# Mutating a minibinder against a nuclear receptor domain-containing protein

The target was a nuclear receptor domain-containing protein from Bilateria.

Target sequence: MQQFFTMGMPVNESSQRDICVVCNDNASGYHYGVMSCEGCKGFFRRTVQKNMDYTCHKEKQCPVDRVSRNRCQACRFQKCLDKGMTKVGIFV

Starting binder sequence: VTEEEIENVGRMSMREMIRKAESFGPRGRRAVALYRRIGDPRYARVILRFFLKRELRERLRRQQ

Structure prediction before any mutation:
Amino acid sequence: MQQFFTMGMPVNESSQRDICVVCNDNASGYHYGVMSCEGCKGFFRRTVQKNMDYTCHKEKQCPVDRVSRNRCQACRFQKCLDKGMTKVGIFV
Amino acid sequence: VTEEEIENVGRMSMREMIRKAESFGPRGRRAVALYRRIGDPRYARVILRFFLKRELRERLRRQQ
Repeated sequence: MQQFFTMGMPVNESSQRDICVVCNDNASGYHYGVMSCEGCKGFFRRTVQKNMDYTCHKEKQCPVDRVSRNRCQACRFQKCLDKGMTKVGIFV
Repeated sequence: VTEEEIENVGRMSMREMIRKAESFGPRGRRAVALYRRIGDPRYARVILRFFLKRELRERLRRQQ
């Protein structure tokens, strides 16, 4: 039985600071409304600016982390959206 | 659902895309809600197109 979430052993302590919510790489700040790295910031911007149209040819559950985020662009974009990445501009 | 229908998503007006997205229930209404927060229609269109194509491809997959 592990109590590692409460152990004083910081099993995830390094992940609590400026960590990209999309891929868990080091984040550079808030971009498009979420704490994210320069890679995911650029990826989201390029997706829109180049009118990219991604399709997942697997099961739409491809892993997205620092080493795997470029393996499926569709899943990376989906995770950006799931984490709330938007270009904020409320017109209501 | 056919491959042609999926490719035709890119030809839909924003109004058509919103209506189609809403037809997918809560997931679609969430996607439209994200669109309403976006001040740049170019971002909104890319996001809605991505959602619609992804949902339609899933339906096509289940038909096979």

All structures and binding outcomes here were computed, and none was measured in an experiment.

Step 1. Y43W made predicted binding weaker. The binder's Y43 had rested against target Y32, F44, V48 and K87, but with tryptophan the binder could not be placed reliably. The larger ring may have been too bulky for this patch.

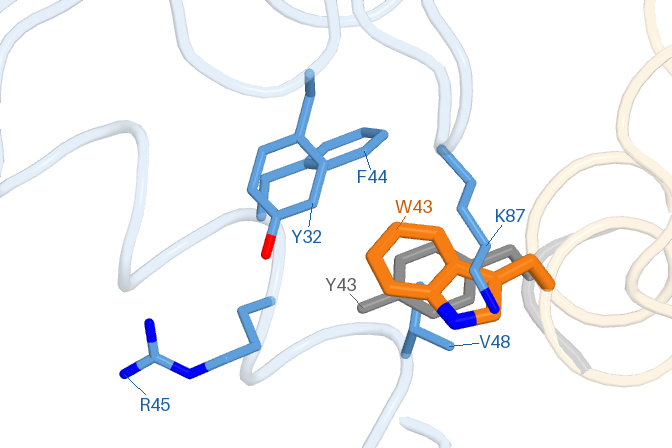
Y43W, with the old side chain in gray, the new one in orange, and target Y32, F44, V48 and K87 in blue. In every panel, a dashed line is a polar contact in that particular model; some don't hold up in repeat predictions, and the text doesn't count them.

Step 2. Adding D40N/V46I to the binder was expected to make binding much weaker. The binder's loop residue D40 had only grazed target K87, while V46, in helix 4, lay against target V48. No dependable complex emerged. Isoleucine may have crowded a snug contact, although neither mutation was tested alone.

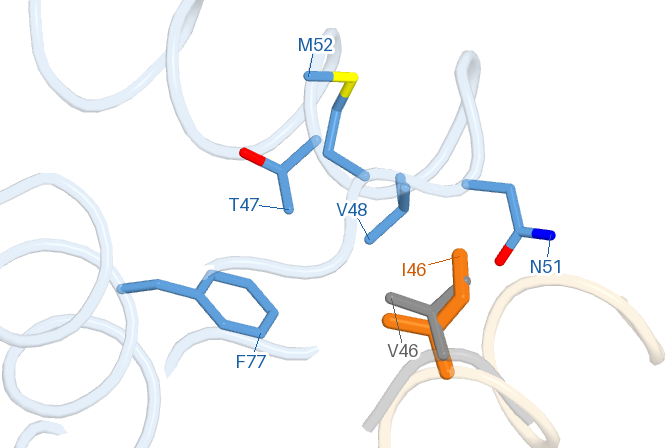
V46I beside target V48, N51 and F77.

Step 3. In our computational screen, I47Q/F50L/K53R was predicted to weaken binding greatly. On binder helix 4, I47 had touched target L81, F50 had nestled among target A74, F77, Q78 and L81, and K53 had formed a salt bridge with target D53. The variant had no clear placement. Arginine kept the charge, so the polar glutamine and smaller leucine, both facing a largely hydrophobic surface, were plausible causes.

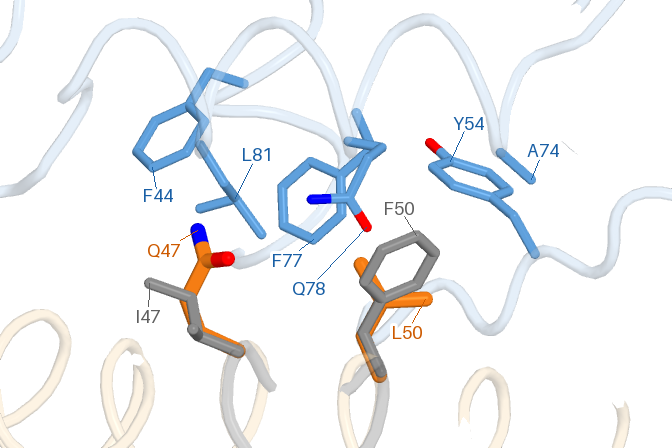
F50L and I47Q overlaid on the earlier design's pose, near target A74, F77, Q78 and L81.

Step 4. The takeaway for R36L/R49N/K53N was that modelled binding deteriorated sharply. The binder's R36 had no lasting contact, but R49 had hydrogen-bonded to target N51 and M52, and K53 had paired with target D53. The bound arrangement became uncertain, perhaps because short, neutral asparagines could not replace long, positive side chains beside that aspartate.

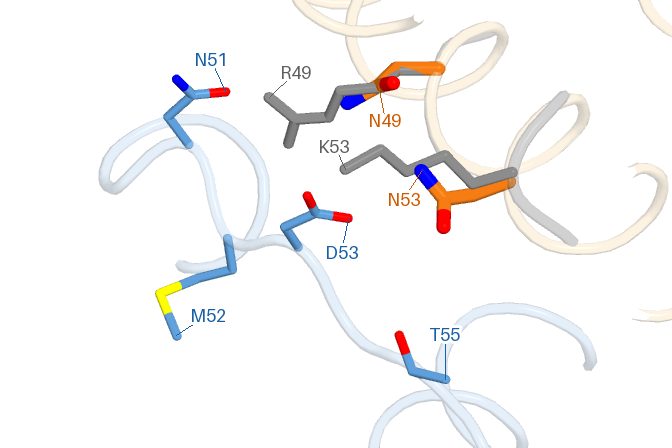
R49N and K53N overlaid on the earlier design's pose, near target N51, M52 and D53.

Step 5. When the binder took on E16Q/L34R, the result was a predicted improvement in binding. Position 16, in helix 2, stayed out of contact. In helix 3, L34 had made no regular contact either, but arginine reached the backbone of target L81 with a hydrogen bond, a possible source of the gain. This variant replaced the start as the best design so far.

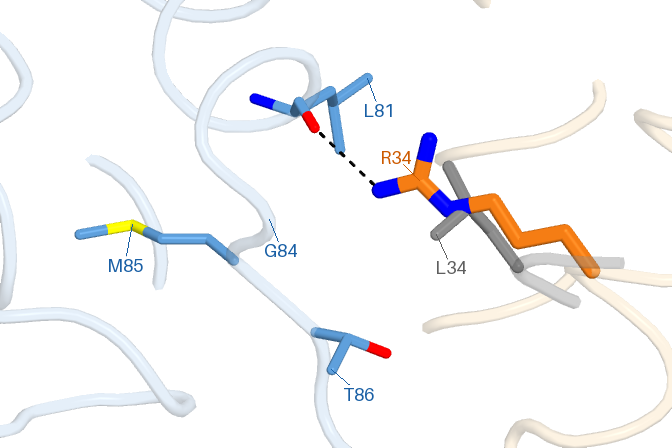
L34R beside target L81, G84, M85 and T86.

Step 6. R34L/V46I/K53R made computed binding far weaker. It removed the arginine bonded to target L81 and altered the binder residues facing target V48 and D53, leaving no trustworthy complex. V46I and K53R looked conservative, yet each had now appeared in two large setbacks, always with other mutations.

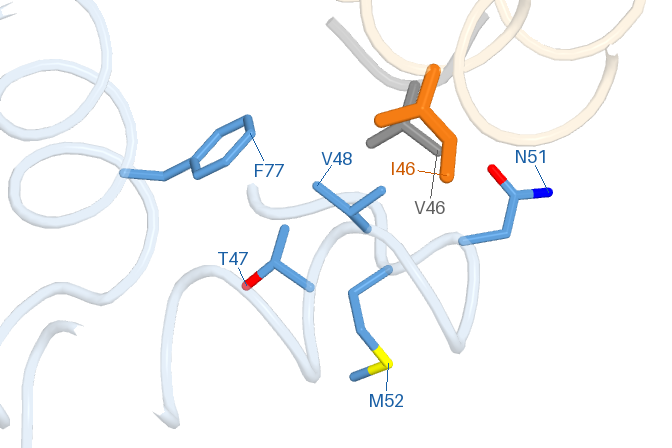
V46I among target T47, V48, N51, M52 and F77.

Step 7. Adding R54Y was expected to loosen binding considerably. The binder's R54, in helix 4, had lain along target K60 and Q78, hydrogen-bonding to the backbone of the former and the side chain of the latter. With tyrosine, the binder's position was unresolved. A rigid ring probably could not reproduce arginine's flexible reach and multiple hydrogen-bond donors.

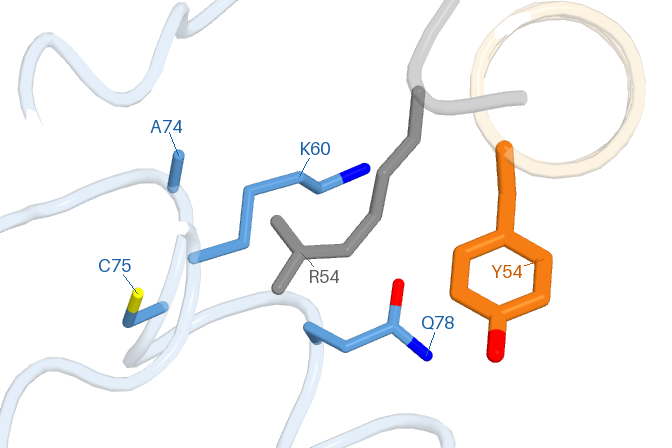
R54Y beside target K60 and Q78.

Step 8. In the screen, Y43I/R61V was predicted to weaken binding. The binder's R61 had no persistent contact, nor did valine. I43 still touched target V48 and K87, but lost tyrosine's contact with target F44 and its packing and hydrogen bond with target Y32, suggesting that it was too short. Binder R42 also lost its hydrogen bond to the backbone of target Q49.

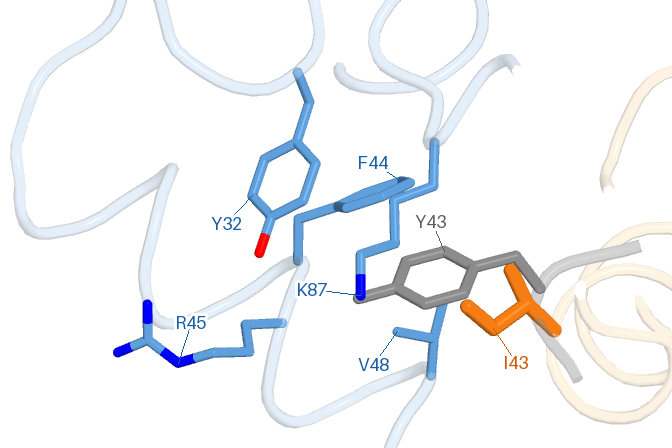
Y43I among target Y32, F44, V48 and K87.

Step 9. For Y43M, the takeaway was that predicted binding improved greatly. Methionine kept the packing against target Y32, F44 and V48, and exchanged target K87 for T86 and V88. Binder R42 settled against target V48, while binder V46 shifted from V48 to target F77. Hydrogen bonds from binder positions 34, 42 and 43 disappeared, so the fit of a flexible, unbranched hydrophobic chain apparently outweighed them. Y43M was carried forward.

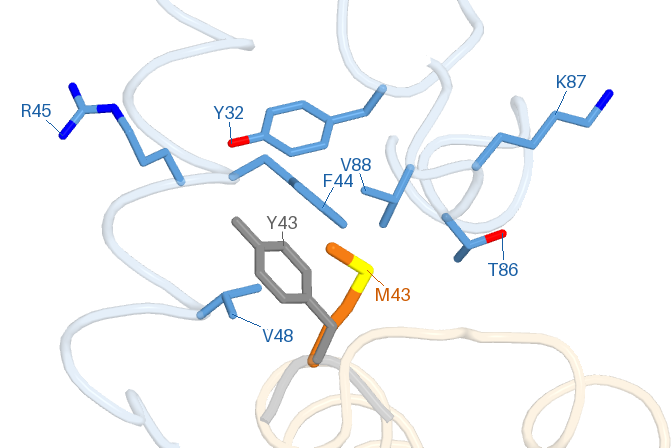
Y43M among target Y32, F44, V48, T86, K87 and V88.

Step 10. With G10D/Q16E/R42Q/F51L, the result was an improvement in modelled binding. In binder helix 4, Q42 kept arginine's contact with target V48 and added a hydrogen bond to its backbone, while L51 met target L81, which phenylalanine had not steadily done. Binder V46 moved back from target F77 to V48, and E16 made no contact. The gains seemingly offset some costs: binder D10 sat near the like-charged target D53, R49 lost a salt bridge to that aspartate, and M43 left target V88. All four mutations were kept, although none could be credited individually.

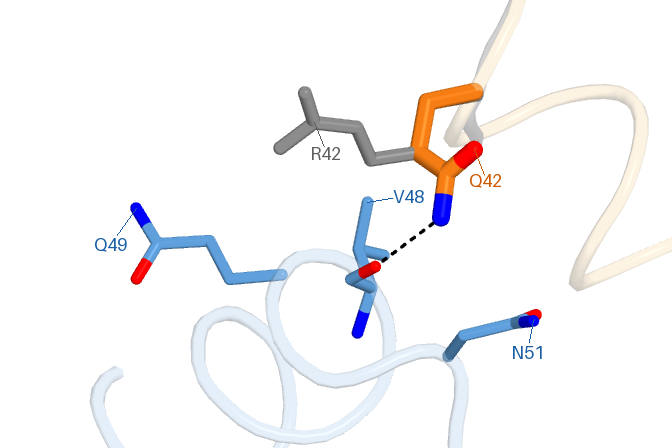
R42Q beside target V48, Q49 and N51.

Step 11. G39A made essentially no difference to predicted binding. Neither glycine nor alanine at this binder loop position engaged the target, so the added methyl group appeared tolerated but unhelpful. It was not kept.

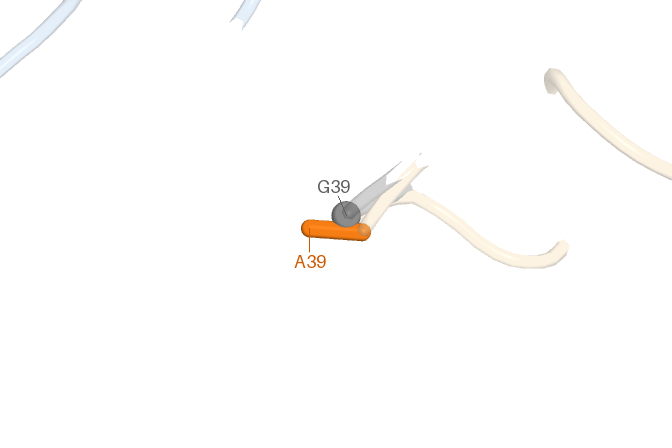
G39A, with no target residue close enough to draw.

Step 12. Adding T2S/L51I/E55L was expected to leave binding about the same. Binder positions 2 and 55 stayed off the interface, and I51 lost leucine's contact with target L81. Meanwhile, binder V46 regained target F77 and binder R49 recovered its salt bridge with target D53, which may have balanced the loss. The best design so far was unchanged.

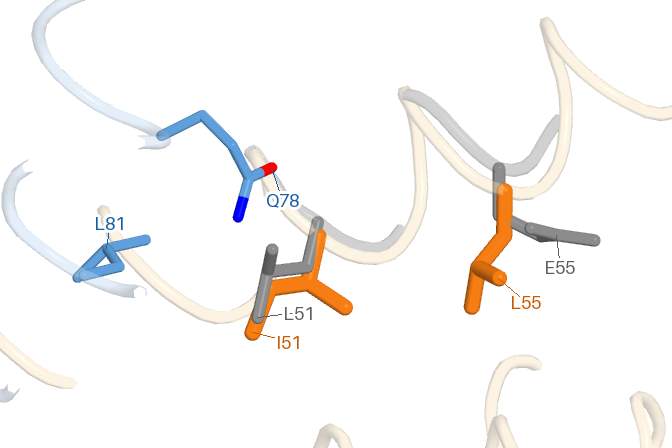
L51I and E55L near target Q78 and L81.

Step 13. In our screen, T2S/K20R/A44R was predicted to strengthen binding. These binder positions, in a loop, helix 2 and helix 4 respectively, had no sustained contact with the target before or after, so the contacts did not explain the gain. The variant became the best design so far.

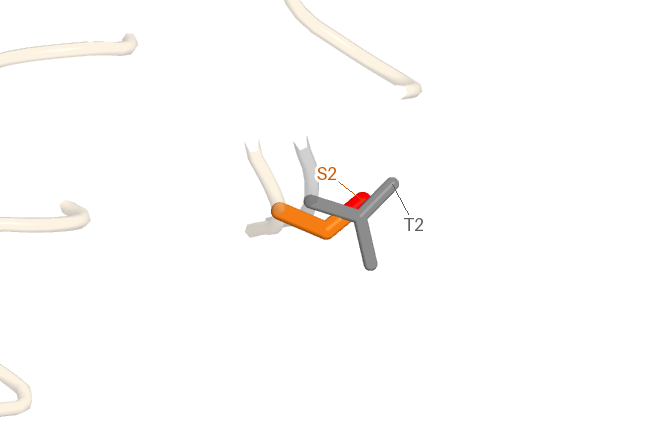
T2S, with no target residue near enough to show.

Step 14. The takeaway for F24L/Q42R/M43I/E55Y was that computed binding deteriorated. The binder's Q42 had hydrogen-bonded to the backbone of target V48 and Q49, whereas arginine merely brushed them. M43 had touched target Y32, F44, V48 and T86, whereas isoleucine retained only V48, echoing step 8. Either loss could have mattered, and binder positions 24 and 55 remained out of contact. The mutations were dropped.

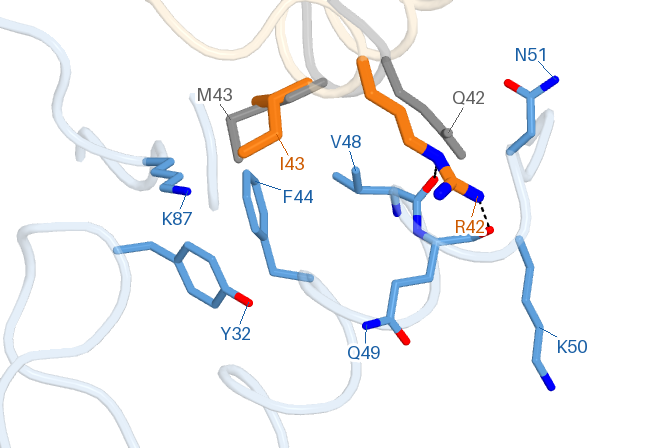
M43I and Q42R near target Y32, F44, V48 and Q49.

Step 15. When the binder took on Q42M, the result was no appreciable change in predicted binding. Methionine gave up the hydrogen bonds to the backbone of target V48 and Q49 but lay against V48 and N51. Packing may have compensated for the polar contacts. Q42 was retained.

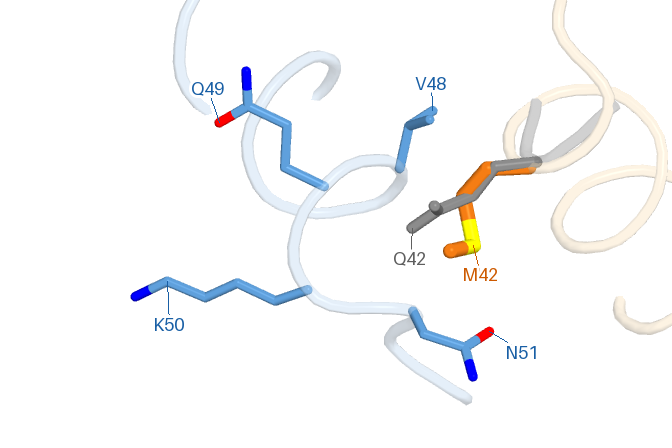
Q42M beside target V48, Q49 and N51.

Step 16. I47W/K53H made modelled binding much weaker. The binder's I47 had sat against target L81 and its K53 had paired with target D53, but the variant yielded no convincing complex. Tryptophan may have been too large, and histidine, shorter and mostly uncharged, was probably a poor partner for aspartate. Their effects could not be separated.

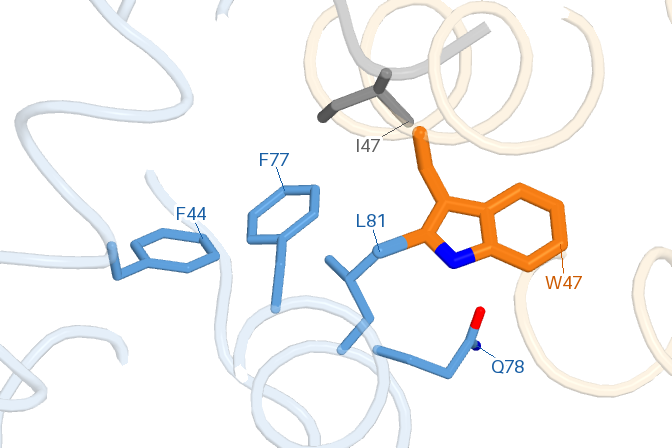
I47W near target F44, F77, Q78 and L81.

Step 17. Adding M43Y was expected to make binding weaker. Tyrosine restored the hydrogen bond to target Y32 and traded target T86 for K87, while binder R61 gained a salt bridge with target E59. This reversal supported the inference from step 9 that fit mattered more here than extra polar contacts. M43 stayed.

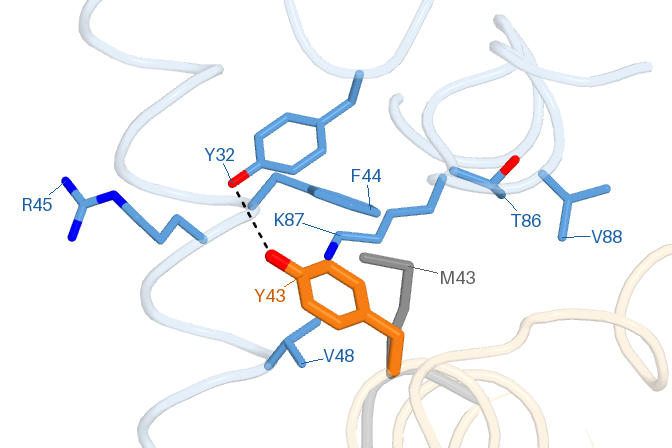
M43Y among target Y32, F44, V48, T86 and K87.

Step 18. In the screen, F50S/R54Q was predicted to weaken binding severely. Serine removed the binder's ring from target A74, F77, Q78 and L81, while glutamine shortened and neutralized the side chain spanning target K60 and Q78. No reliable placement remained. Both positions had figured in earlier large losses, and either mutation could have been responsible.

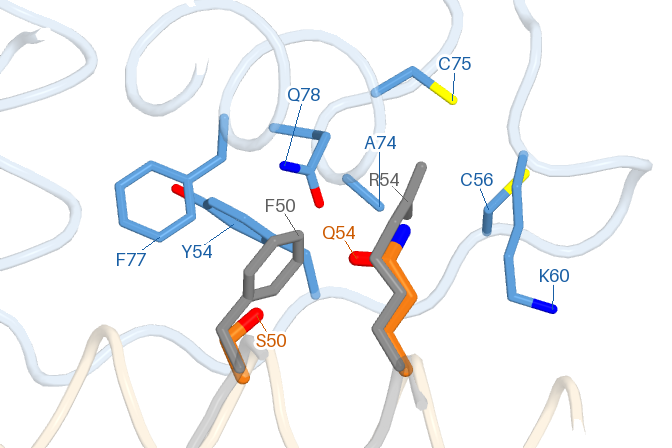
F50S and R54Q overlaid on the earlier design's pose, near target K60, A74, F77 and Q78.

Step 19. For M43L/R54S/E58D, the takeaway was that predicted binding deteriorated. The binder's L43 kept target F44, V48 and T86 but missed Y32. S54 still hydrogen-bonded to target K60 but lost Q78, while D58 preserved the salt bridge to K60. Binder V46 also slipped off target V48. Shorter reach at positions 43 and 54 was a plausible explanation, and the variant was set aside.

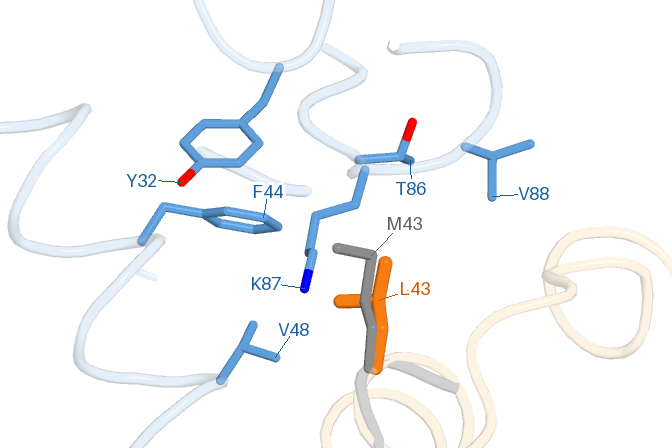
M43L among target Y32, F44, V48 and T86.

The best design overall came from step 13 and was predicted to bind far better than the start. It carried T2S/G10D/K20R/L34R/R42Q/Y43M/A44R/F51L, position 16 having returned to glutamate.

Final binder sequence: VSEEEIENVDRMSMREMIRRAESFGPRGRRAVARYRRIGDPQMRRVILRFLLKRELRERLRRQQ

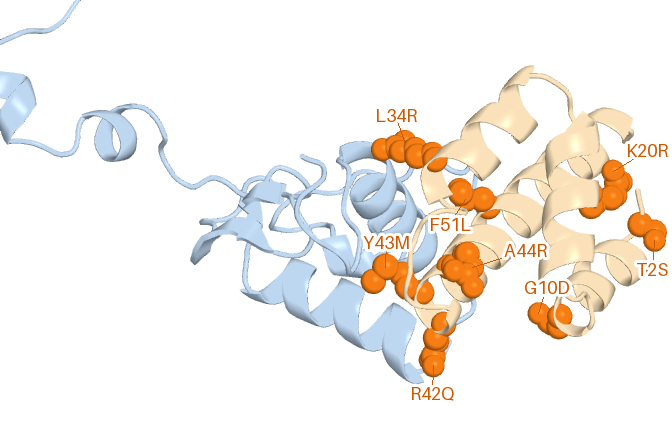
The whole final complex, with the target in pale blue, the binder in pale orange and side chains that differ from the start as orange spheres.

Against this target, the predictions favored an interface carried by binder helix 4, with a hydrophobic center. The clearest preference was for flexible methionine at position 43, facing target Y32, F44, V48 and T86. Aromatic rings there fared worse, as did variants carrying branched isoleucine or leucine. Binder V46, I47, F50 and L51 extended this surface across target V48, F77 and L81.

Around that center, the predictions favored long polar side chains on the binder: R49 and K53 near target D53, R54 spanning target K60 and Q78, and an acidic residue at 58 opposite K60. Binder R57 hydrogen-bonded to target T55 but was never varied. Binder R34 and Q42 reached the target's backbone, although methionine served about as well at 42.

The predictions argued against enlarging binder V46 or I47, making 47 polar, shrinking F50, or replacing R49, K53 or R54. Of these positions, only 54 was mutated alone, so the other cautions rested on combined mutations.